# Reworking a nanobody surface against a bacterial sulfate transporter

The target is a sulfate transporter from Dactylosporangium, and the sequence used may be only one domain of it.

Target sequence: MKDALIIDGELTVAVAAEQQARLRAFLERGTAADVDLSGVTELDTAGLQLLLVARREAAQRGITLTFHNPSRAVHDVFVMAHLDLDGAPR

The binder is a nanobody, a single antibody domain that recognizes its target mainly through three loops, CDR1, CDR2 and CDR3.

Starting nanobody sequence: QVQLVESGGGLVQAGDSLRLSCAASGRTSSILVMGWFRQAPGKERERVASIIIDLNLPDYADSVKGRFTISRDNAKRTLYLQMNTLKPEDTAVYYCAAHVHSGGPYWGQGTQVTVSS

The predicted pose of the binder on its target:
């Protein structure tokens, strides 16, 4: 239960189906889900929607979803869009 | 790779309206999120409004909800902020910002908005 799901490289339309399947399966395993975003170098709208959907699904199921160690680029997107980002410095 | 230029600031009276524009150039097709920030003297920069471009999904700070509207043209090259019912506390330098797929944020130079009582 304490293993993090690591997402690195691009989080874009090119990998969206694969990453969505990984995230959904990860959320179904328990009551807490830790996702490491430190390696995400590129984010498009499909990637952003993927994270938003995961957050919504976690909330609906009562799962604590945490995005850890976001790159500055990911962090700044979340701040600008007014999206919650647990544990990240501003 | 993205340049932002604000315009439309000025001196107005309380209750007036003003529309800010932000012209984006360069690799604008990679823009993911755009927004307006402001900084008043002696205060920290604060987010005013933002929009997730391809979702056309706006969000507003509580202090401006119902008074300000963020929008953009169909070509997605110009971001607007329509500011209605302006108050003296809206006085600030307003900045346009954009974040792209692989980096950012990019900032404009700012445009001054002054609201006299």

Residues are numbered sequentially along each chain, not by an antibody scheme. Every structure here is a model, and every effect on binding is a computed estimate that no experiment has tested.

The modelled site combines a greasy patch with a charged rim. Target residues Leu48, Val77, Met80 and Ala81 supply most of the nonpolar surface. Around them lie acidic Glu42, Asp44 and Asp76, basic Arg72, and polar Thr45, Gln49 and His82. In the starting model, CDR1 and CDR2 of the binder covered much of the greasy patch, while CDR3 ran along the target's Glu42 to Asp44 stretch and its Ala73 to Met80 helix. Each candidate below was compared with the parent, meaning the best design up to that point.

## 1. Valine for Leu32 and for Ile53

The first candidate carried two substitutions: valine in place of Leu32 in CDR1, and valine in place of Ile53 in CDR2. Leu32 packed against the target's Leu43, Asp44, Thr45, Leu48 and Val77. Ile53 had no steady contact with the target.

The pair was a predicted gain, so both valines were carried forward into a new parent. Val32 kept only Asp44 of its predecessor's contacts, and Val53 still touched nothing steadily. Nearby, binder Val33 picked up Val77, while Asp54 lost a hydrogen bond to Thr45. The contacts do not explain the gain, and the two changes cannot be credited separately.

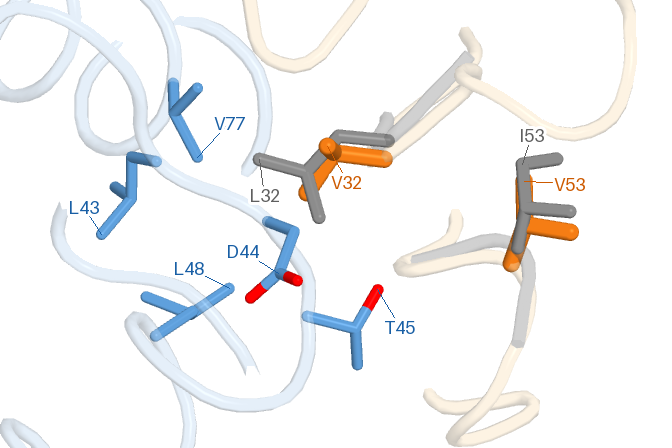
Valine in place of Leu32 and of Ile53, with the old side chains in gray, the new ones in orange and target residues Leu43, Asp44, Thr45, Leu48 and Val77 in blue. Throughout, dashed lines are the polar contacts of just the one model drawn; the text follows the consensus of the predictions, so the two can differ.

## 2. Valine for Gly104

This candidate placed valine in place of Gly104, near the end of CDR3. The glycine sat at the edge of the interface, only grazing the target's Asp76.

The calculation disfavored the change, and the parent stayed as it was. Val104 made just a slight contact with Arg72, and the neighboring Ser102 lost its packing on Glu42. A likely reason is that a nonpolar side chain has little to offer between a basic and an acidic residue.

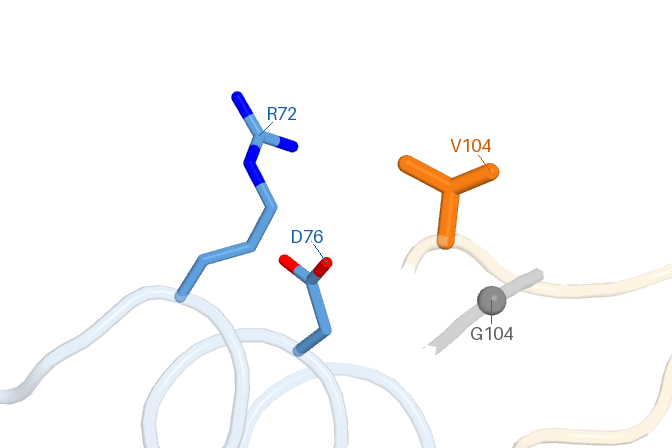
Valine in place of Gly104, shown with target residues Arg72 and Asp76.

## 3. Tryptophan for Pro105

Next came tryptophan in place of Pro105, also in CDR3. In the parent, the proline made only light contact with the target's Met80. Tryptophan is far larger, aromatic, and able to form a hydrogen bond.

Despite those abilities, the substitution was a predicted loss and was dropped. Trp105 did form new contacts, packing on Asp76 and Met80 and hydrogen bonding to Asp76. Elsewhere, though, Val33 lost Val77, His99 lost Met80, and Ser102 lost Glu42. The bulk of the new side chain may have cost its neighbors more than it earned.

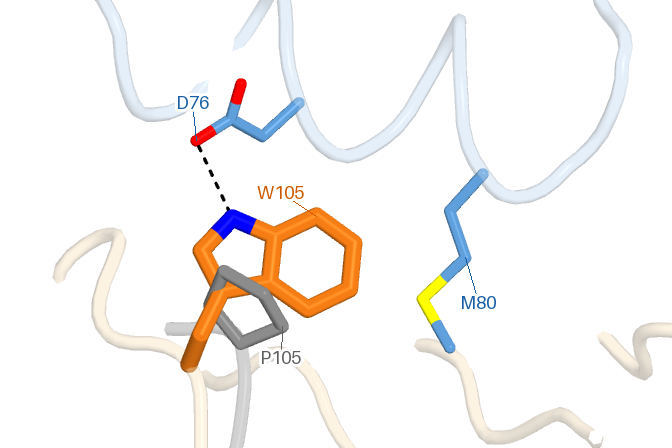
Tryptophan in place of Pro105, shown with target residues Asp76 and Met80.

## 4. Isoleucine for Ser50

Here isoleucine took the place of Ser50, at the start of CDR2. The serine side chain hydrogen bonded to the backbone of the target's Met80, in a largely nonpolar neighborhood.

The predicted loss was large, and Ser50 was retained. The model no longer settled on a reliable placement for the binder, so the new contacts cannot be read. Isoleucine is bulkier than serine and cannot form the side-chain hydrogen bond, which probably contributed.

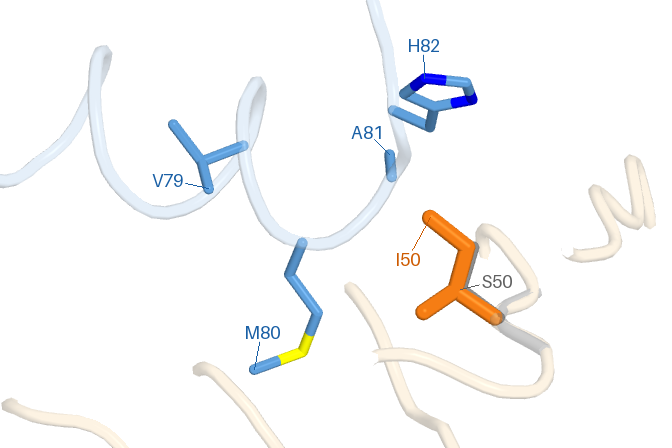
Isoleucine in place of Ser50, laid onto the earlier design's pose, with target residues Val79, Met80, Ala81 and His82.

## 5. Lysine for Gly103

This candidate had lysine in place of Gly103, in the middle of CDR3. The glycine had no steady contact with the target, although basic Arg72 lay in the vicinity.

The calculation disfavored lysine, and the parent was unchanged. Lys103 made no steady contact either. The visible difference was at His101, which lost its backbone-to-backbone hydrogen bond with the target's Leu43. The long, charged side chain may have disturbed the loop, but that is only an inference.

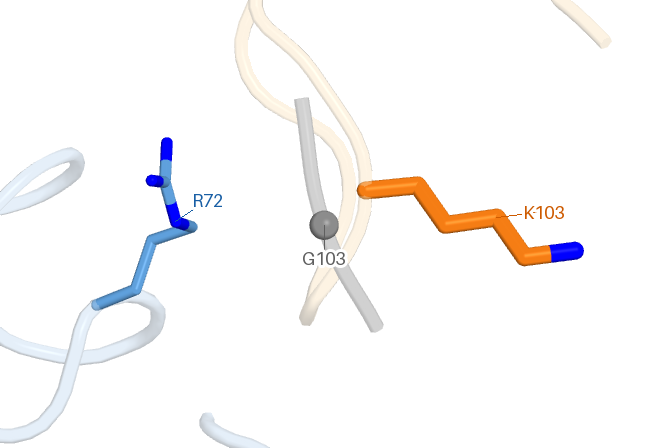
Lysine in place of Gly103, shown with target residue Arg72.

## 6. Aspartate for Ile52

Aspartate was then tried in place of Ile52, in CDR2. The isoleucine packed on Leu48 and Ala81, two nonpolar residues of the target.

This was predicted to be severely damaging, and Ile52 stayed. The binder could no longer be placed with confidence, leaving no dependable contacts to compare. The chemistry offers a simple likely reason: a negative charge is poorly suited to a nonpolar contact surface.

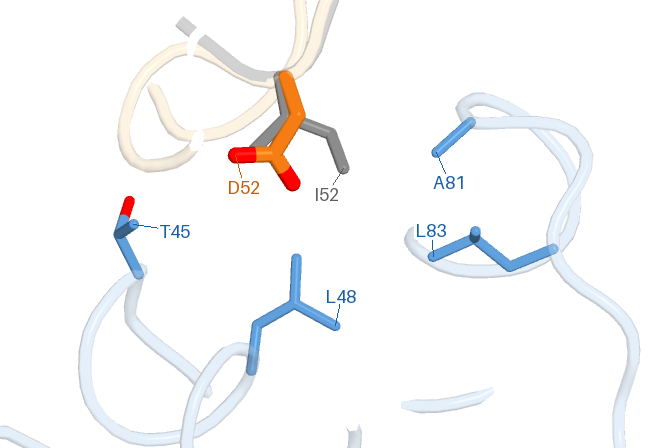
Aspartate in place of Ile52, laid onto the earlier design's pose, with target residues Thr45, Leu48, Ala81 and Leu83.

## 7. Leucine for His99

The next substitution was leucine in place of His99, at the start of CDR3. In the parent, the histidine packed on the target's Asp76, Val77 and Met80.

Leucine was predicted to be advantageous, and it joined Val32 and Val53 in the new parent. Leu99 touched the same three target residues. Ser50 gained packing on Met80, while Val33 lost its contact with Val77. With the contact list at position 99 unchanged, the better match of a nonpolar side chain to Val77 and Met80 is a plausible reason.

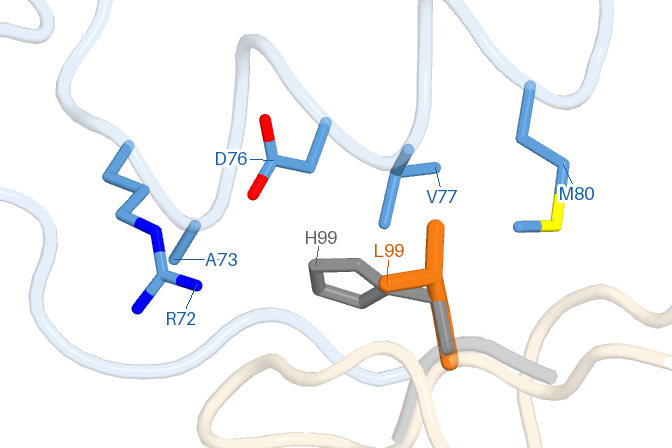
Leucine in place of His99, shown with target residues Arg72, Ala73, Asp76, Val77 and Met80.

## 8. Glycine for Asp54 and arginine for Ser102

Two substitutions were combined here: glycine in place of Asp54 in CDR2, and arginine in place of Ser102 in CDR3. Asp54 packed on the target's Thr45. Ser102 lightly touched Thr41 and Glu42, leaving an acidic partner within reach of a positive charge.

Together they were a predicted loss, and neither was kept. Arg102 did form a salt bridge with Glu42 and packed on it, whereas Gly54 retained only a faint contact with Thr45. Losing the aspartate side chain may have outweighed the new charge pair, but this candidate cannot separate the two effects.

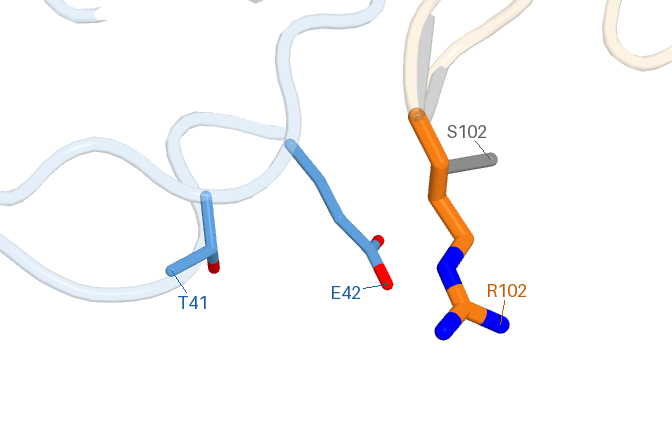
Arginine in place of Ser102, shown with target residues Thr41 and Glu42.

## 9. Serine for Gly103

Position 103 came up again, this time with serine in place of Gly103. Serine is small and uncharged, a much milder change than lysine. The glycine still had no steady contact with the target.

Even so, serine was disfavored by the calculation, and the glycine remained. Ser103 touched nothing steadily, and the one listed loss was in CDR2, where Leu55 no longer packed on Gln49. The contacts give no direct explanation for the result.

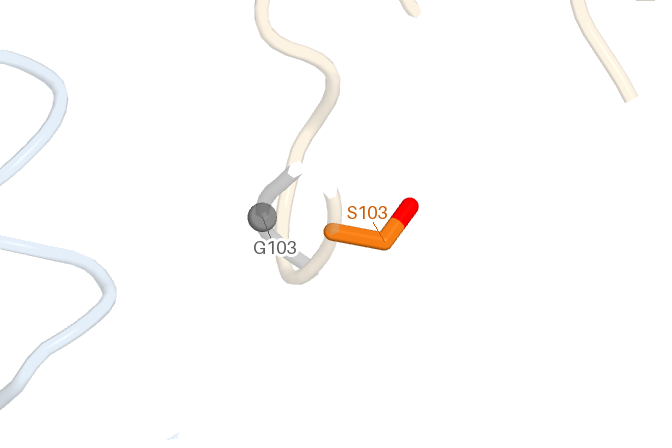
Serine in place of Gly103, with no target residue close enough to be drawn.

## 10. Asparagine for Ser50

Asparagine in place of Ser50 kept a polar side chain but made it larger. In the current parent, Ser50 both packed on the target's Met80 and hydrogen bonded to its backbone.

The result was a large predicted loss, so serine was kept. Asn50 still formed a hydrogen bond, but to the backbone of Ala81, and it packed on Ala81 instead of Met80. Arg47, in the binder's framework, also lost its packing on Met80. The extra size of asparagine may be what moved the contact, suggesting that polarity alone is not enough here.

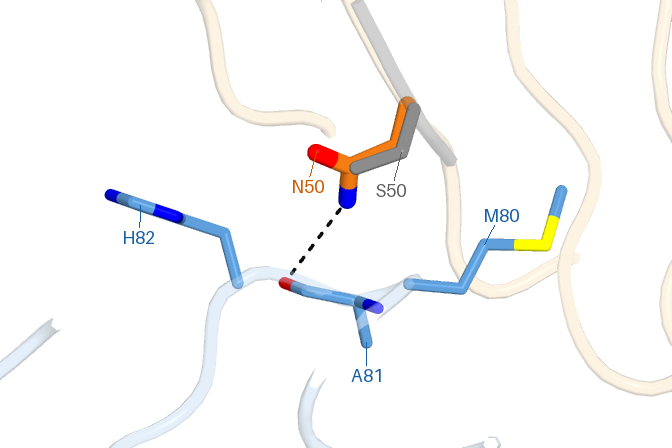
Asparagine in place of Ser50, shown with target residues Met80, Ala81 and His82.

## 11. Phenylalanine for Ser50 and glutamate for Gly104

This candidate paired phenylalanine in place of Ser50 with glutamate in place of Gly104. Ser50 had the Met80 contacts just described, and Gly104 brushed against the target's Arg72 and Asp76.

The pair was strongly disfavored, and the parent carried on unaltered. No trustworthy placement of the binder emerged, so the contacts of Phe50 and Glu104 are unknown. Phenylalanine is large and cannot replace serine's side-chain hydrogen bond, which may be part of the problem, but the share due to Glu104 cannot be told.

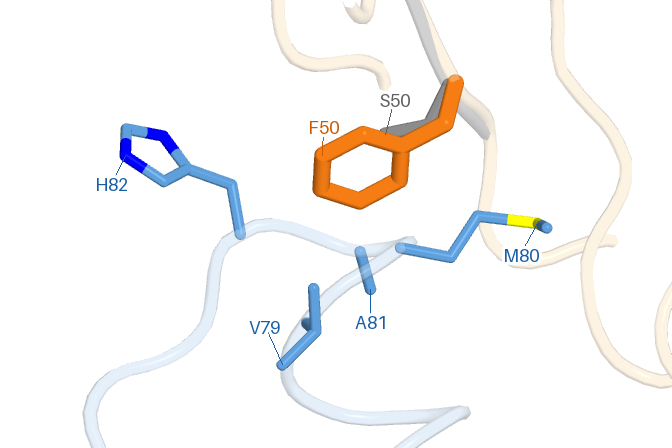
Phenylalanine in place of Ser50, laid onto the earlier design's pose, with target residues Val79, Met80, Ala81 and His82.

## 12. Serine for Asp54 and proline for Leu55

Two neighbors in CDR2 changed together: serine in place of Asp54 and proline in place of Leu55. Asp54 packed on the target's Thr45, and Leu55 packed on Thr45 and Gln49.

The calculation put this far below the parent, and both original residues were retained. The binder adopted a different pose in which neither Ser54 nor Pro55 held a steady contact. Proline's rigid ring may have altered the loop, though the pair leaves open which substitution mattered more.

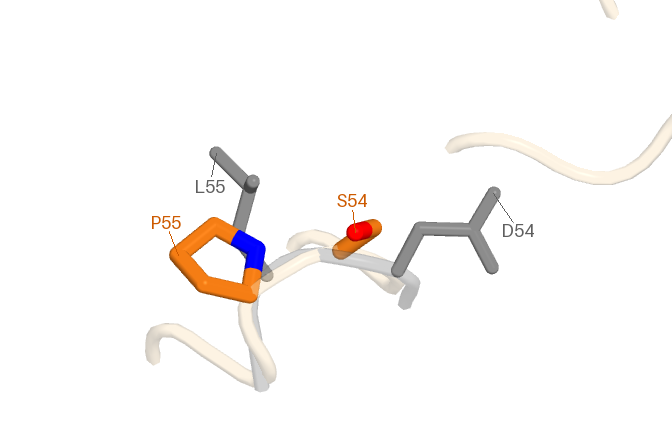
Proline in place of Leu55 and serine in place of Asp54, with the old binder laid onto the new pose and no target residue close enough to be drawn.

## 13. Alanine for Leu55

Alanine in place of Leu55 tested that position alone. It kept a nonpolar side chain but removed most of its bulk, and with it much of the surface that met Thr45 and Gln49.

This single change was a large predicted loss, and leucine stayed. The pose again differed from the parent's, and Ala55 had no steady contact with the target. The likely reason is size: alanine is too short to replace what leucine covered.

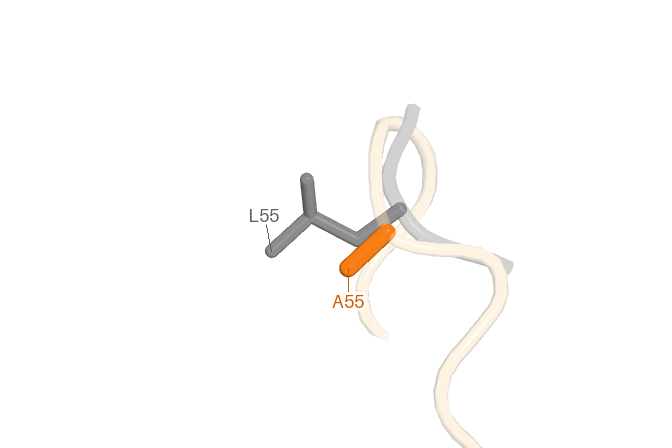
Alanine in place of Leu55, with the old binder laid onto the new pose and no target residue close enough to be drawn.

## 14. Methionine for Pro105

Methionine was placed where Pro105 had made light contact with the target's Met80. It is long, flexible and nonpolar, without the aromatic bulk of tryptophan.

The substitution was predicted to be highly damaging, and the proline was retained. Met105 actually packed on Met80, and Asp54 regained a hydrogen bond to Thr45. Against that, Ser50 lost its packing on Met80. These contacts do not account for so large a loss.

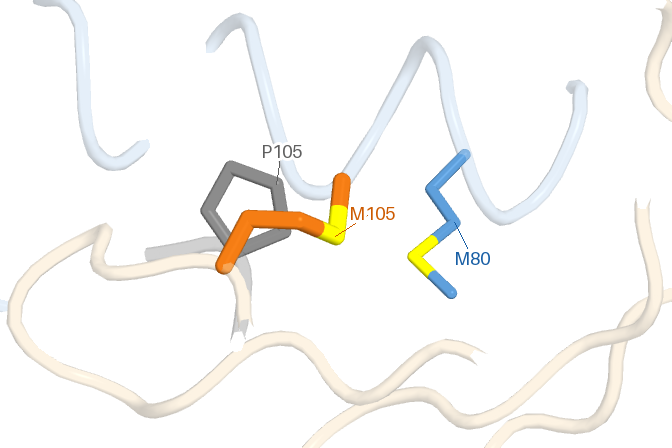
Methionine in place of Pro105, shown with target residue Met80.

## 15. Asparagine for Ser102

Asparagine in place of Ser102 offered a somewhat larger polar side chain. The serine had only light contact with the target's Thr41 and Glu42.

It was a predicted loss, and the parent did not change. The binder shifted, and the backbone of Asn102 hydrogen bonded to Thr45. Framework residue Phe37 gained packing on Asp76, and Glu44 formed a salt bridge with Arg72. In exchange, Val32 lost Asp44, Val33 lost Ala81 and Arg47 lost Met80. The new polar contacts may not have repaid those losses.

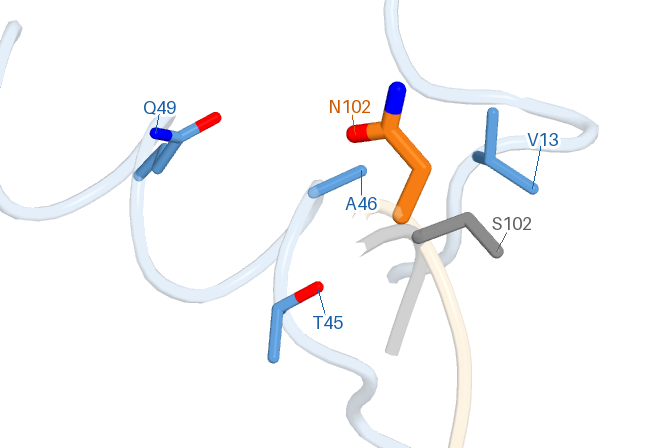
Asparagine in place of Ser102, with the old binder laid onto the new pose and target residues Val13, Thr45, Ala46 and Gln49.

## 16. Isoleucine for Leu55

Isoleucine in place of Leu55 was a subtle swap: the two side chains have the same atoms and similar greasiness, but branch at different points. Leu55 still packed on the target's Thr45 and Gln49.

The calculation nevertheless strongly disfavored isoleucine, and leucine was kept. The pose changed, and Ile55 had no steady contact. Since size and polarity hardly differ, side-chain shape is the likeliest cause.

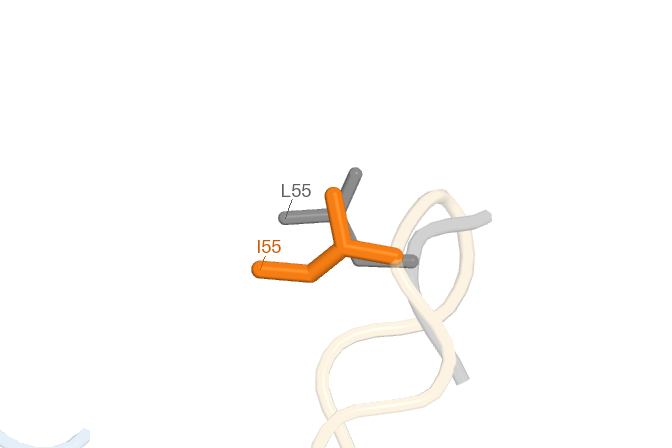
Isoleucine in place of Leu55, with the old binder laid onto the new pose and no target residue close enough to be drawn.

## 17. Isoleucine for Leu99

The same two side chains met at position 99, where isoleucine took the place of Leu99. The leucine packed on the target's Asp76, Val77 and Met80.

Here isoleucine was favored, and it became part of the parent. Ile99 kept all three contacts. Around it, Val32 and Val33 both gained packing on Val77, and His101 gained Glu42, while Arg47 lost its packing on Met80. Isoleucine's different shape may have let the neighboring side chains settle better against the helix.

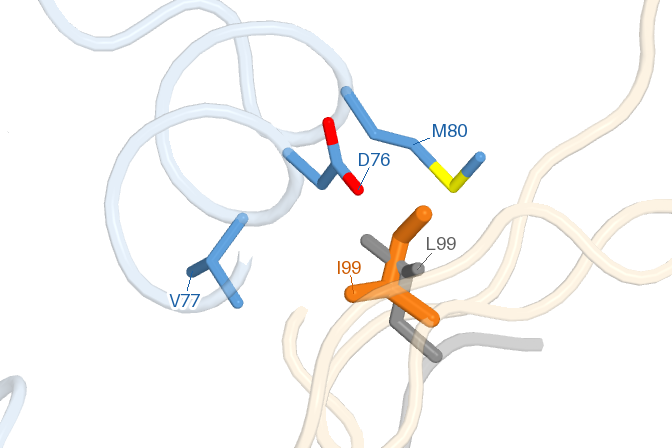
Isoleucine in place of Leu99, shown with target residues Asp76, Val77 and Met80.

## The final design

The last candidate was the overall best. It differed from the starting nanobody by Val32, Val53 and Ile99, and its predicted gain over that start was large.

Final nanobody sequence: QVQLVESGGGLVQAGDSLRLSCAASGRTSSIVVMGWFRQAPGKERERVASIIVDLNLPDYADSVKGRFTISRDNAKRTLYLQMNTLKPEDTAVYYCAAIVHSGGPYWGQGTQVTVSS

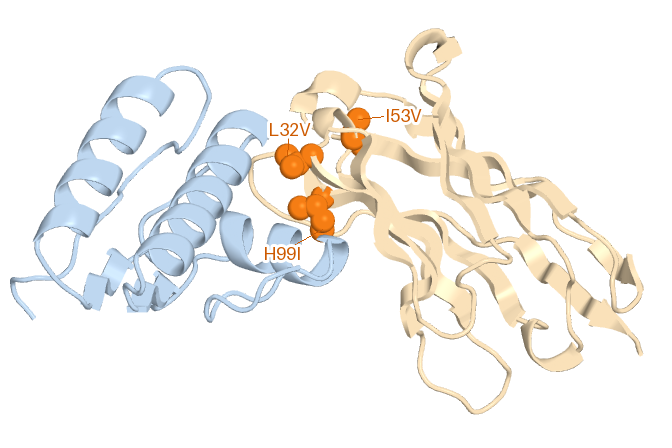
The whole final complex, with the target in pale blue, the binder in pale orange and the side chains that differ from the start as orange spheres.

## What this target wants from a binder

The predictions favor a nonpolar core facing the target's Leu48, Val77, Met80 and Ala81. At position 99, both leucine and then isoleucine improved on what came before. Ile52 appears to belong to the same core, where aspartate, the only replacement tried, was severely disfavored. Valines at 32 and 53 are favored as a pair, with their separate effects unknown.

Position 50 calls for a small side chain that can hydrogen bond to the backbone of Met80. Serine fits; isoleucine and asparagine each brought large predicted losses, as did phenylalanine in a pair. Position 55 calls specifically for leucine against Thr45 and Gln49, since alanine and isoleucine both failed alone in the calculations. Asp54 is best left in place, though it was changed only alongside other residues.

In CDR3, the predictions favor restraint. Gly103 outperformed lysine and serine, and Pro105 outperformed tryptophan and methionine, even where the replacements gained contacts. Gly104 was preferred to valine, and in the final model its backbone hydrogen bonds to Arg72 and Asp76; glutamate there was tested only in a pair. Ser102 was preferred to asparagine, while arginine's salt bridge with Glu42 did not rescue the pair that contained it.

The broader lesson is to avoid charge in the greasy core, bulk at position 50, and added side chains at the tip of CDR3. A new contact is worth having only if the neighboring contacts survive it.